# Side-chain chemistry at a nanobody interface with 1,4-alpha-glucan branching enzyme

The site on 1,4-alpha-glucan branching enzyme mixes acidic, basic and hydrophobic side chains, mostly on strands and loops. Covering such a surface poses a chemical problem: excluding water favors nonpolar contact but is costly for charges left without partners.

Target sequence, possibly a single domain: MTSKTTRDHDTIRNWAEARGGRPSRVQGDRDGGLLRLDFGEPEEALEEIGWDEFFRIFDDRGLEFIYQDHLASGEESRFNRFVRTD

Starting nanobody: QVQLQESGGGLVQPGGSLRLSCAASGDISGLYEVGWYRQSPGKQRELVATIDFDGETDHVYSVKGRFTISRENAKNAWYLQMNSLKPEDTGVYYCHATNFLNRHSWGQGTQVTVSS

Predicted starting complex, target first:
């Protein structure tokens, strides 16, 4: 159960892209700005955006990224969260 | 493999309340996020709210302050409390779960109709 925390854009992008993750936001949430990473087949509830826009929202919302590199089994983990910092 | 079953939908007047329930069975040990989605006729399925394994929640703006997602760990159940319902909340509500390997599971849906 080893998770890490970062605000570094390159760390987030590299972690996501290594796992096939695409920068996205929740589709149709006009004022929400909820960010997600989309893996595998595109999800209809998510809208892919560019990394520049993704990190603009990330910074504007005061978010940090919590993530895990590997499961206990050694498999790559796709666990990730975006949380607001106070 | 996770099986999800929704309940609690129905017909309600504007301003009313409903509580949806989602019961999970099967291999639930790897779930990292459960959410509620909804779909109105002719529209895409949209996210409503999520709760993760740590209990952190997200709600889309249109329901914030009116809907509350929660879970009951002892029963492997998740709830969506819907207050101050509006006609635009009408749709089929789906329970959704994602595990740590990004495998997705969906329930069959429960109809919510808000009509005067």
């Amino acid at each position: 159960m080893t998770s890490k925390t970062t605000r570094d854009h390159d760390t987030i992008r590299n972690w996501a892209e290594a796992r096939g993750g695409r920068p996205s936001r929740v589709q149709g949430d006009r004022d929400g700005g909820l960010l997600r990473l989309d893996f595998g087949e595109p999800e209809e509830a998510l809208e892919e955006i560019g990394w520049d826009e993704f990190f603009r929202i990330f910074d504007d919302r005061g978010l940090e990224f919590i993530y895990q590199d590997h499961l206990a089994s050694g498999e790559e983990s796709r666990f990730n969260r975006f949380v607001r910092t106070d | 493999q996770v099986q999800l079953q929704e309940s609690g939908g129905g017909l309600v007047q504007p301003g009313g309340s409903l509580r949806l329930s989602c019961a999970a069975s099967g291999d639930i040990s790897g779930l990292y996020e459960v959410g509620w989605y909804r779909q109105s006729p002719g529209k895409q399925r949209e996210l409503v709210a999520t709760i993760d394994f740590d209990g952190e929640t997200d709600h889309v703006y249109s329901v914030k302050g009116r809907f509350t997602i929660s879970r009951e760990n002892a029963k492997n159940a998740w709830y969506l409390q819907m207050n101050s319902l509006k006609p635009e909340d009408t749709g089929v509500y789906y329970c959704h779960a994602t595990n740590f390997l990004n495998r997705h599971s969906w329930g069959q849906g429960t109809q919510v109709t808000v009509s005067s």

All structures and binding effects were computed rather than measured, and may be mistaken. Numbering is sequential along each chain, not by antibody convention, and residues belong to the binder unless assigned to the target. Each design was made from, and compared with, the best so far, called the working design.

## The CDR loops and the target's charged and hydrophobic patches

Design 1, Y32→H/H104→Y, replaced a CDR1 tyrosine resting on target F79 and a CDR3 histidine grazing target E43. What the pair produced was weaker predicted binding. Its position on the target was uncertain, although the smaller, more polar histidine may have covered target F79 less well.

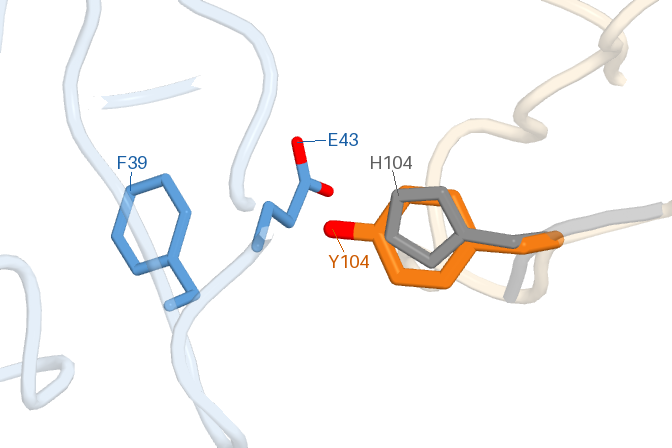
H104→Y near target F39 and E43, overlaid on the earlier pose, with the old side chain gray, the new one orange and target residues blue. Here and below, any dashes link polar atoms that lie close in one sampled model; the discussion ignores those that don't recur across predictions.

Design 2, Y32→F/D52→E, altered the same tyrosine and a CDR2 aspartate that lay against target R81 in a salt bridge. Introducing both was predicted to lower binding. No reliable pose emerged. Glutamate preserves the charge, so its extra length was one possible cause.

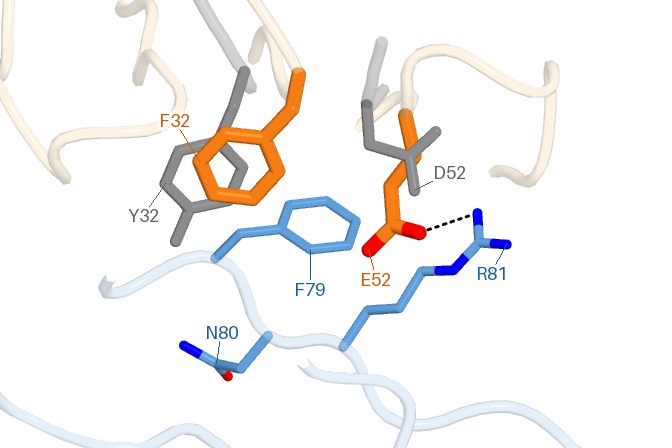
Y32→F/D52→E beside target F79, N80 and R81.

In design 3, D58→L/N102→R, the original CDR2 aspartate touched target L34 and paired with target R36, while the CDR3 asparagine met target F39 and R78. The computed outcome was a less stable complex. New contacts could not be assigned, but an added arginine could have been repelled by target R78.

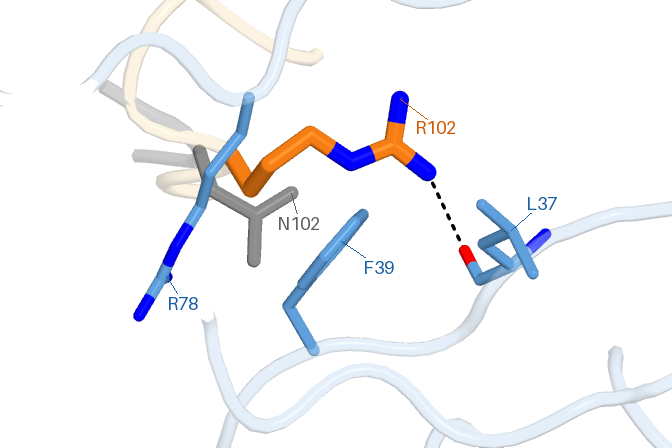
N102→R with target L37, F39 and R78.

Design 4, D52→I/F53→E/D58→S, changed the aspartates paired with target R81 and R36, along with a CDR2 ring contacting target F79. This form was predicted to grip the target less tightly. Its geometry was unresolved, though removing both carboxylates plausibly left those arginines poorly compensated.

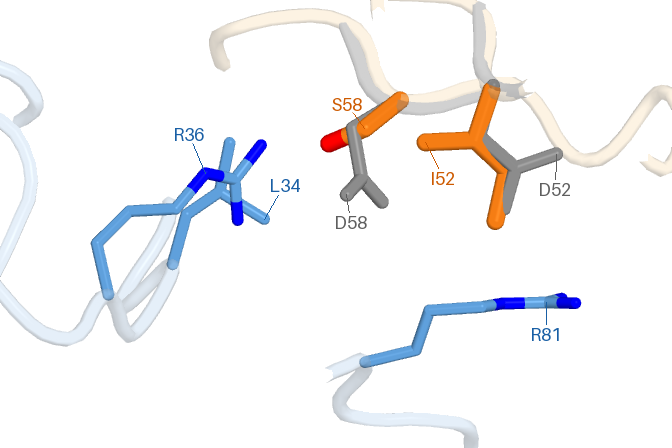
D52→I/D58→S overlaid on the earlier pose, with target L34, R36 and R81.

Design 5, D52→K/L101→E, reversed the charge facing target R81 and made acidic a CDR3 position that leaned on target L71. The substitutions produced weaker modelled binding. Without a dependable structure, the explanation rested on general chemistry: lysine should repel arginine, and glutamate is a poor partner for leucine.

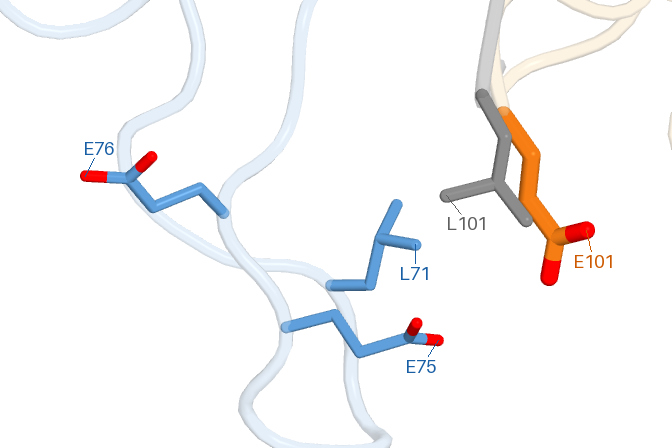
L101→E overlaid on the earlier pose, near target L71, E75 and E76.

Design 6, E56→I/D58→N, neutralized CDR2 acids, the first lying against target R81 and the second against target L34 and R36. Introducing the pair lowered predicted binding. The new side chains could not be placed reliably, but less negative charge near the arginines may have contributed.

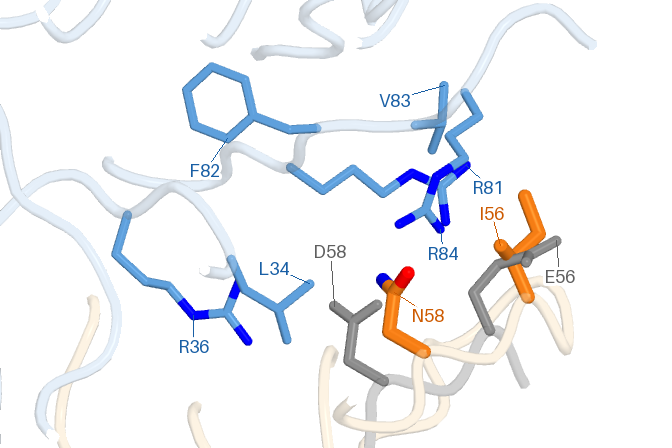
E56→I/D58→N with target L34, R36 and R81 through R84.

Design 7, D58→S/H104→I, exchanged the partner of target R36 and the histidine at the edge of target E43. The predicted outcome was destabilization of the complex. No trustworthy contacts were available to explain this or to separate the substitutions.

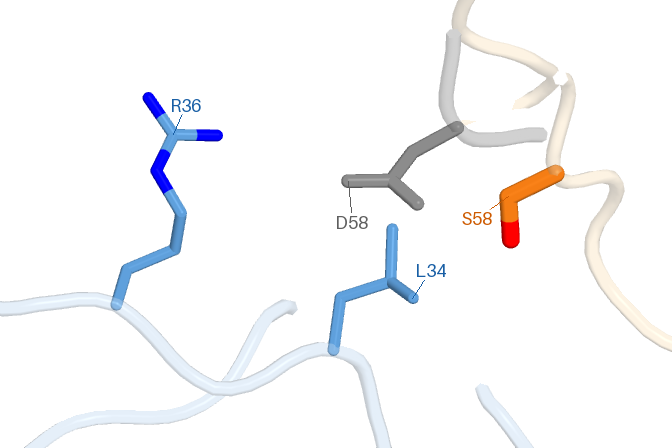
D58→S beside target L34 and R36.

In design 8, T50→Y/E56→L, the original CDR2 threonine was hydrogen-bonded to target R36, and the glutamate contacted target R81. This form held the target less tightly in the prediction. Its pose was uncertain, although a bulky tyrosine might not have fitted where threonine had bonded.

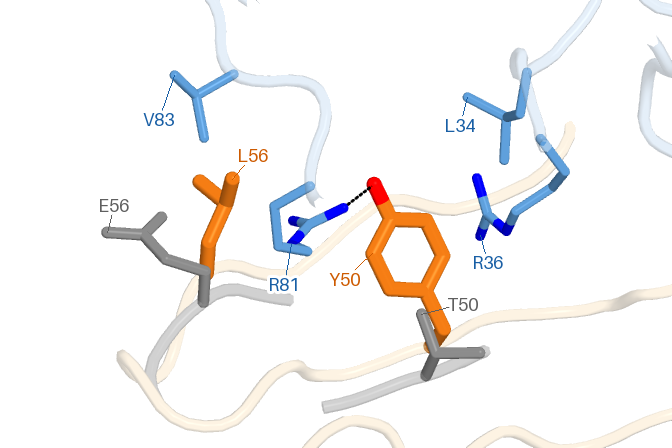
T50→Y/E56→L among target L34, R36, R81 and V83.

Design 9, D54→Y/L101→W, put large aromatics in place of another CDR2 salt-bridge partner of target R81 and the leucine touching target L71. What resulted was weaker computed binding. The arrangement was poorly defined, leaving lost charge pairing and crowding as possible causes.

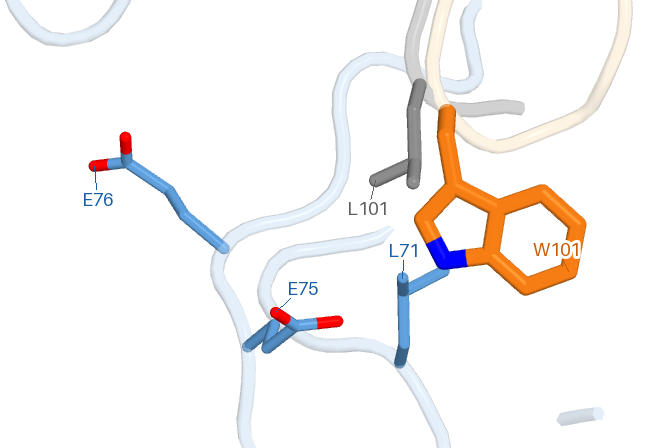
L101→W near target L71, E75 and E76.

Design 10, D58→A/L101→V, shortened the aspartate contacting target L34 and R36 and the leucine contacting target L71. These substitutions were expected to reduce binding. No convincing pose was found, but valine may have been too short to reach target L71. The starting nanobody remained the working design.

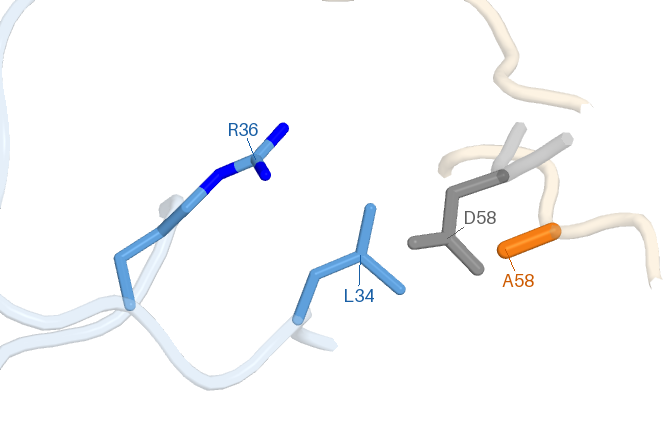
D58→A with target L34 and R36.

## CDR3 and the surface around target F79

Design 11, F53→V/F100→Y, replaced phenylalanines in CDR2 and CDR3 that both rested on target F79. The predicted outcome was a more stable complex, and this became the working design. V53 had no persistent target contact. Y100 lay against target M1, L71 and F79, and its backbone was hydrogen-bonded to that of target R78. Better seating of CDR3 probably helped, although neither substitution was tested alone.

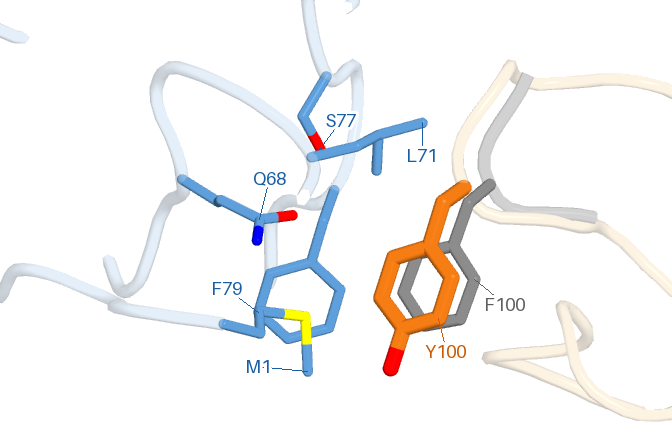
F100→Y among target M1, Q68, L71, S77 and F79.

Design 12 added Y32→F/T98→L/H104→R. In the working design, Y32 touched target F79, T98 in CDR3 made no lasting target contact, and H104 was hydrogen-bonded to target E43. The new form was predicted to grip the target far more tightly, and all three substitutions were carried forward.

F32 kept the contact with target F79, and L98 remained unengaged. R104 formed a salt bridge with target D38 while lying against target E43, and framework R45 gained a salt bridge with target E44. A long cationic side chain plausibly suited this acidic patch, but the gain belonged to the combination. The result also suggested that Y32→F alone was unlikely to explain design 2.

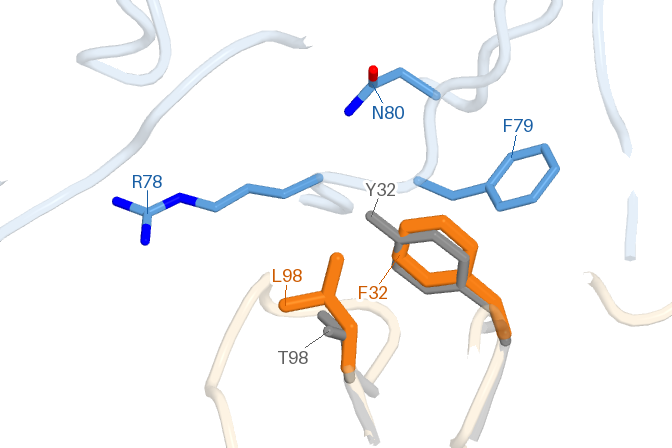
Y32→F/T98→L with target R78, F79 and N80.

## CDR2, CDR3 and the target strands

Design 13, D52→E/R104→T, lengthened the acid paired with target R81 and removed the arginine contacting target D38 and E43. The pair produced far weaker predicted binding and was not retained. No reliable structure was obtained. Threonine could not supply the salt bridge, and this second loss involving D52→E hinted that reach mattered as well as charge.

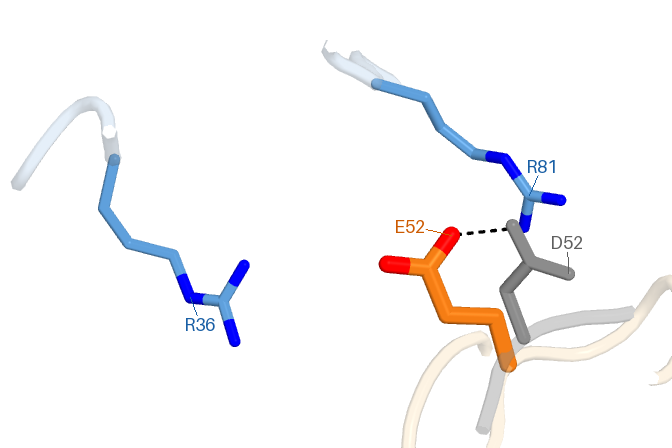
D52→E near target R36 and R81.

Design 14 carried D58→A/Y100→H. D58 had touched target L34 and paired with target R36, while Y100 had contacted target L71 and made backbone hydrogen bonds with target R78 and F79. Introducing both left predicted binding about the same, and the working design was unchanged.

A58 still touched target L34, and H100 preserved the tyrosine's contacts, consistent with backbone bonds tolerating a different ring. The salt bridge from D58 appeared dispensable in this background, which cautioned against blaming earlier losses on that position alone.

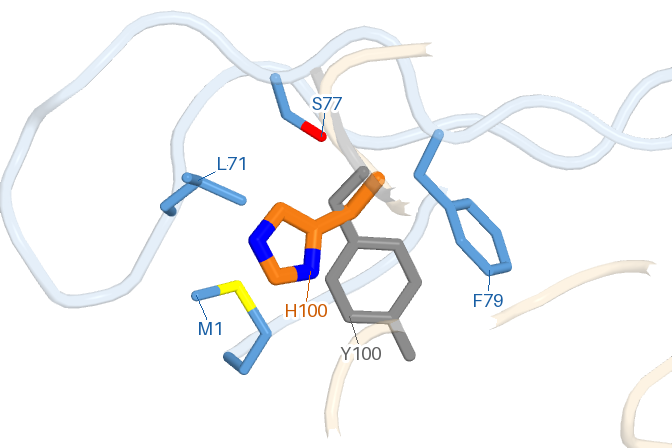
Y100→H with target M1, L71, S77 and F79.

Design 15, D58→N/H59→M, changed the same aspartate and a neighboring histidine that only brushed target L34. The computed outcome was a destabilized complex, and the pair was dropped. N58 stayed against target L34 without the salt bridge, and M59 made marginal contact with target D29 and L34. Because design 14 had tolerated losing that bridge, these contacts did not readily explain the decline.

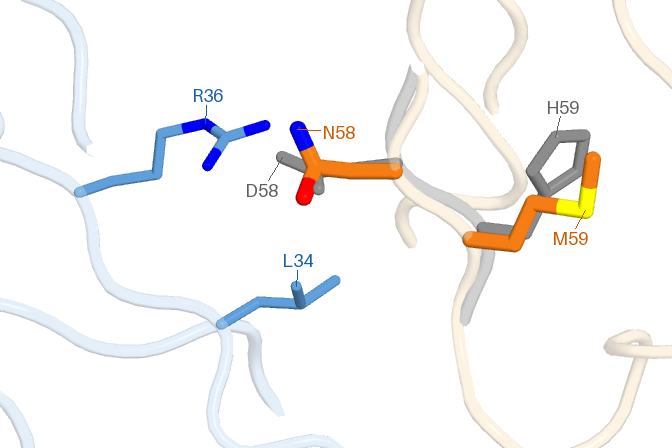
D58→N/H59→M beside target L34 and R36.

Design 16, V53→I/E56→Y, replaced a valine lacking stable target contact and a glutamate that by then scarcely reached target R81. This form was predicted to hold the target more tightly and became the working design. I53 just grazed target M1, whereas Y56 rested on target V83 and hydrogen-bonded to the backbone of target R84. The salt bridge between R45 and target E44 was lost.

Tyrosine offers both a packing surface and a hydroxyl, which may have distinguished it from the isoleucine and leucine tried there earlier, although each came with another substitution.

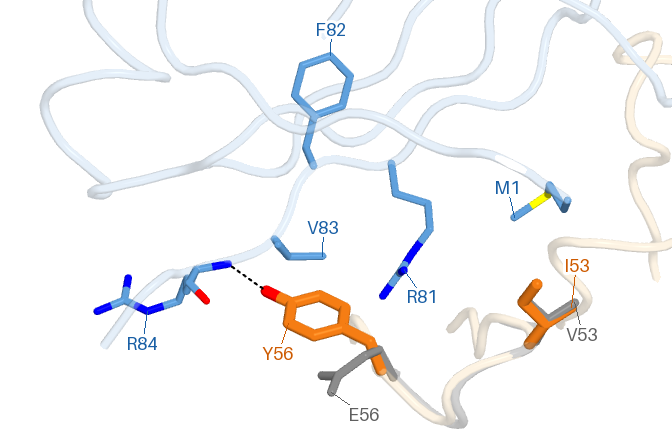
V53→I/E56→Y with target M1 and R81 through R84.

## The whole interface

Design 16 was the best overall, with a confidently modelled interface and far better predicted binding than the start. It carried Y32→F/F53→I/E56→Y/T98→L/F100→Y/H104→R.

Final sequence: QVQLQESGGGLVQPGGSLRLSCAASGDISGLFEVGWYRQSPGKQRELVATIDIDGYTDHVYSVKGRFTISRENAKNAWYLQMNSLKPEDTGVYYCHALNYLNRRSWGQGTQVTVSS

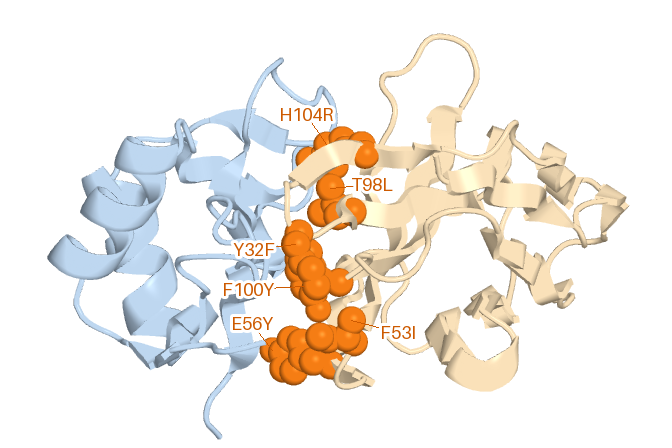
The final complex, with the target pale blue, the binder pale orange and side chains that differ from the start as orange spheres.

The predictions favored complementary charge at separate patches. Short acids at binder positions 52 and 54 met target R81, while E33, D58 and the small hydroxyl-bearing T50 engaged target R36. Arginine at 104 paired with target D38 and E43, beside framework R45, which also paired with target E43.

Elsewhere they favored phenylalanine at 32 against target F79, tyrosine at 56 toward target V83 and R84, and leucine at 101 against target L71. Position 100 accepted tyrosine or histidine, with its backbone bonded to target R78 and F79, and neutral N102 lay against target F39 and R78.

Disfavored designs lengthened, neutralized or reversed the acid at 52, put bulky rings at 50 or 54, replaced L101, added positive charge at 102, or removed it at 104. Because every substitution was made alongside others, each of these preferences remained an inference.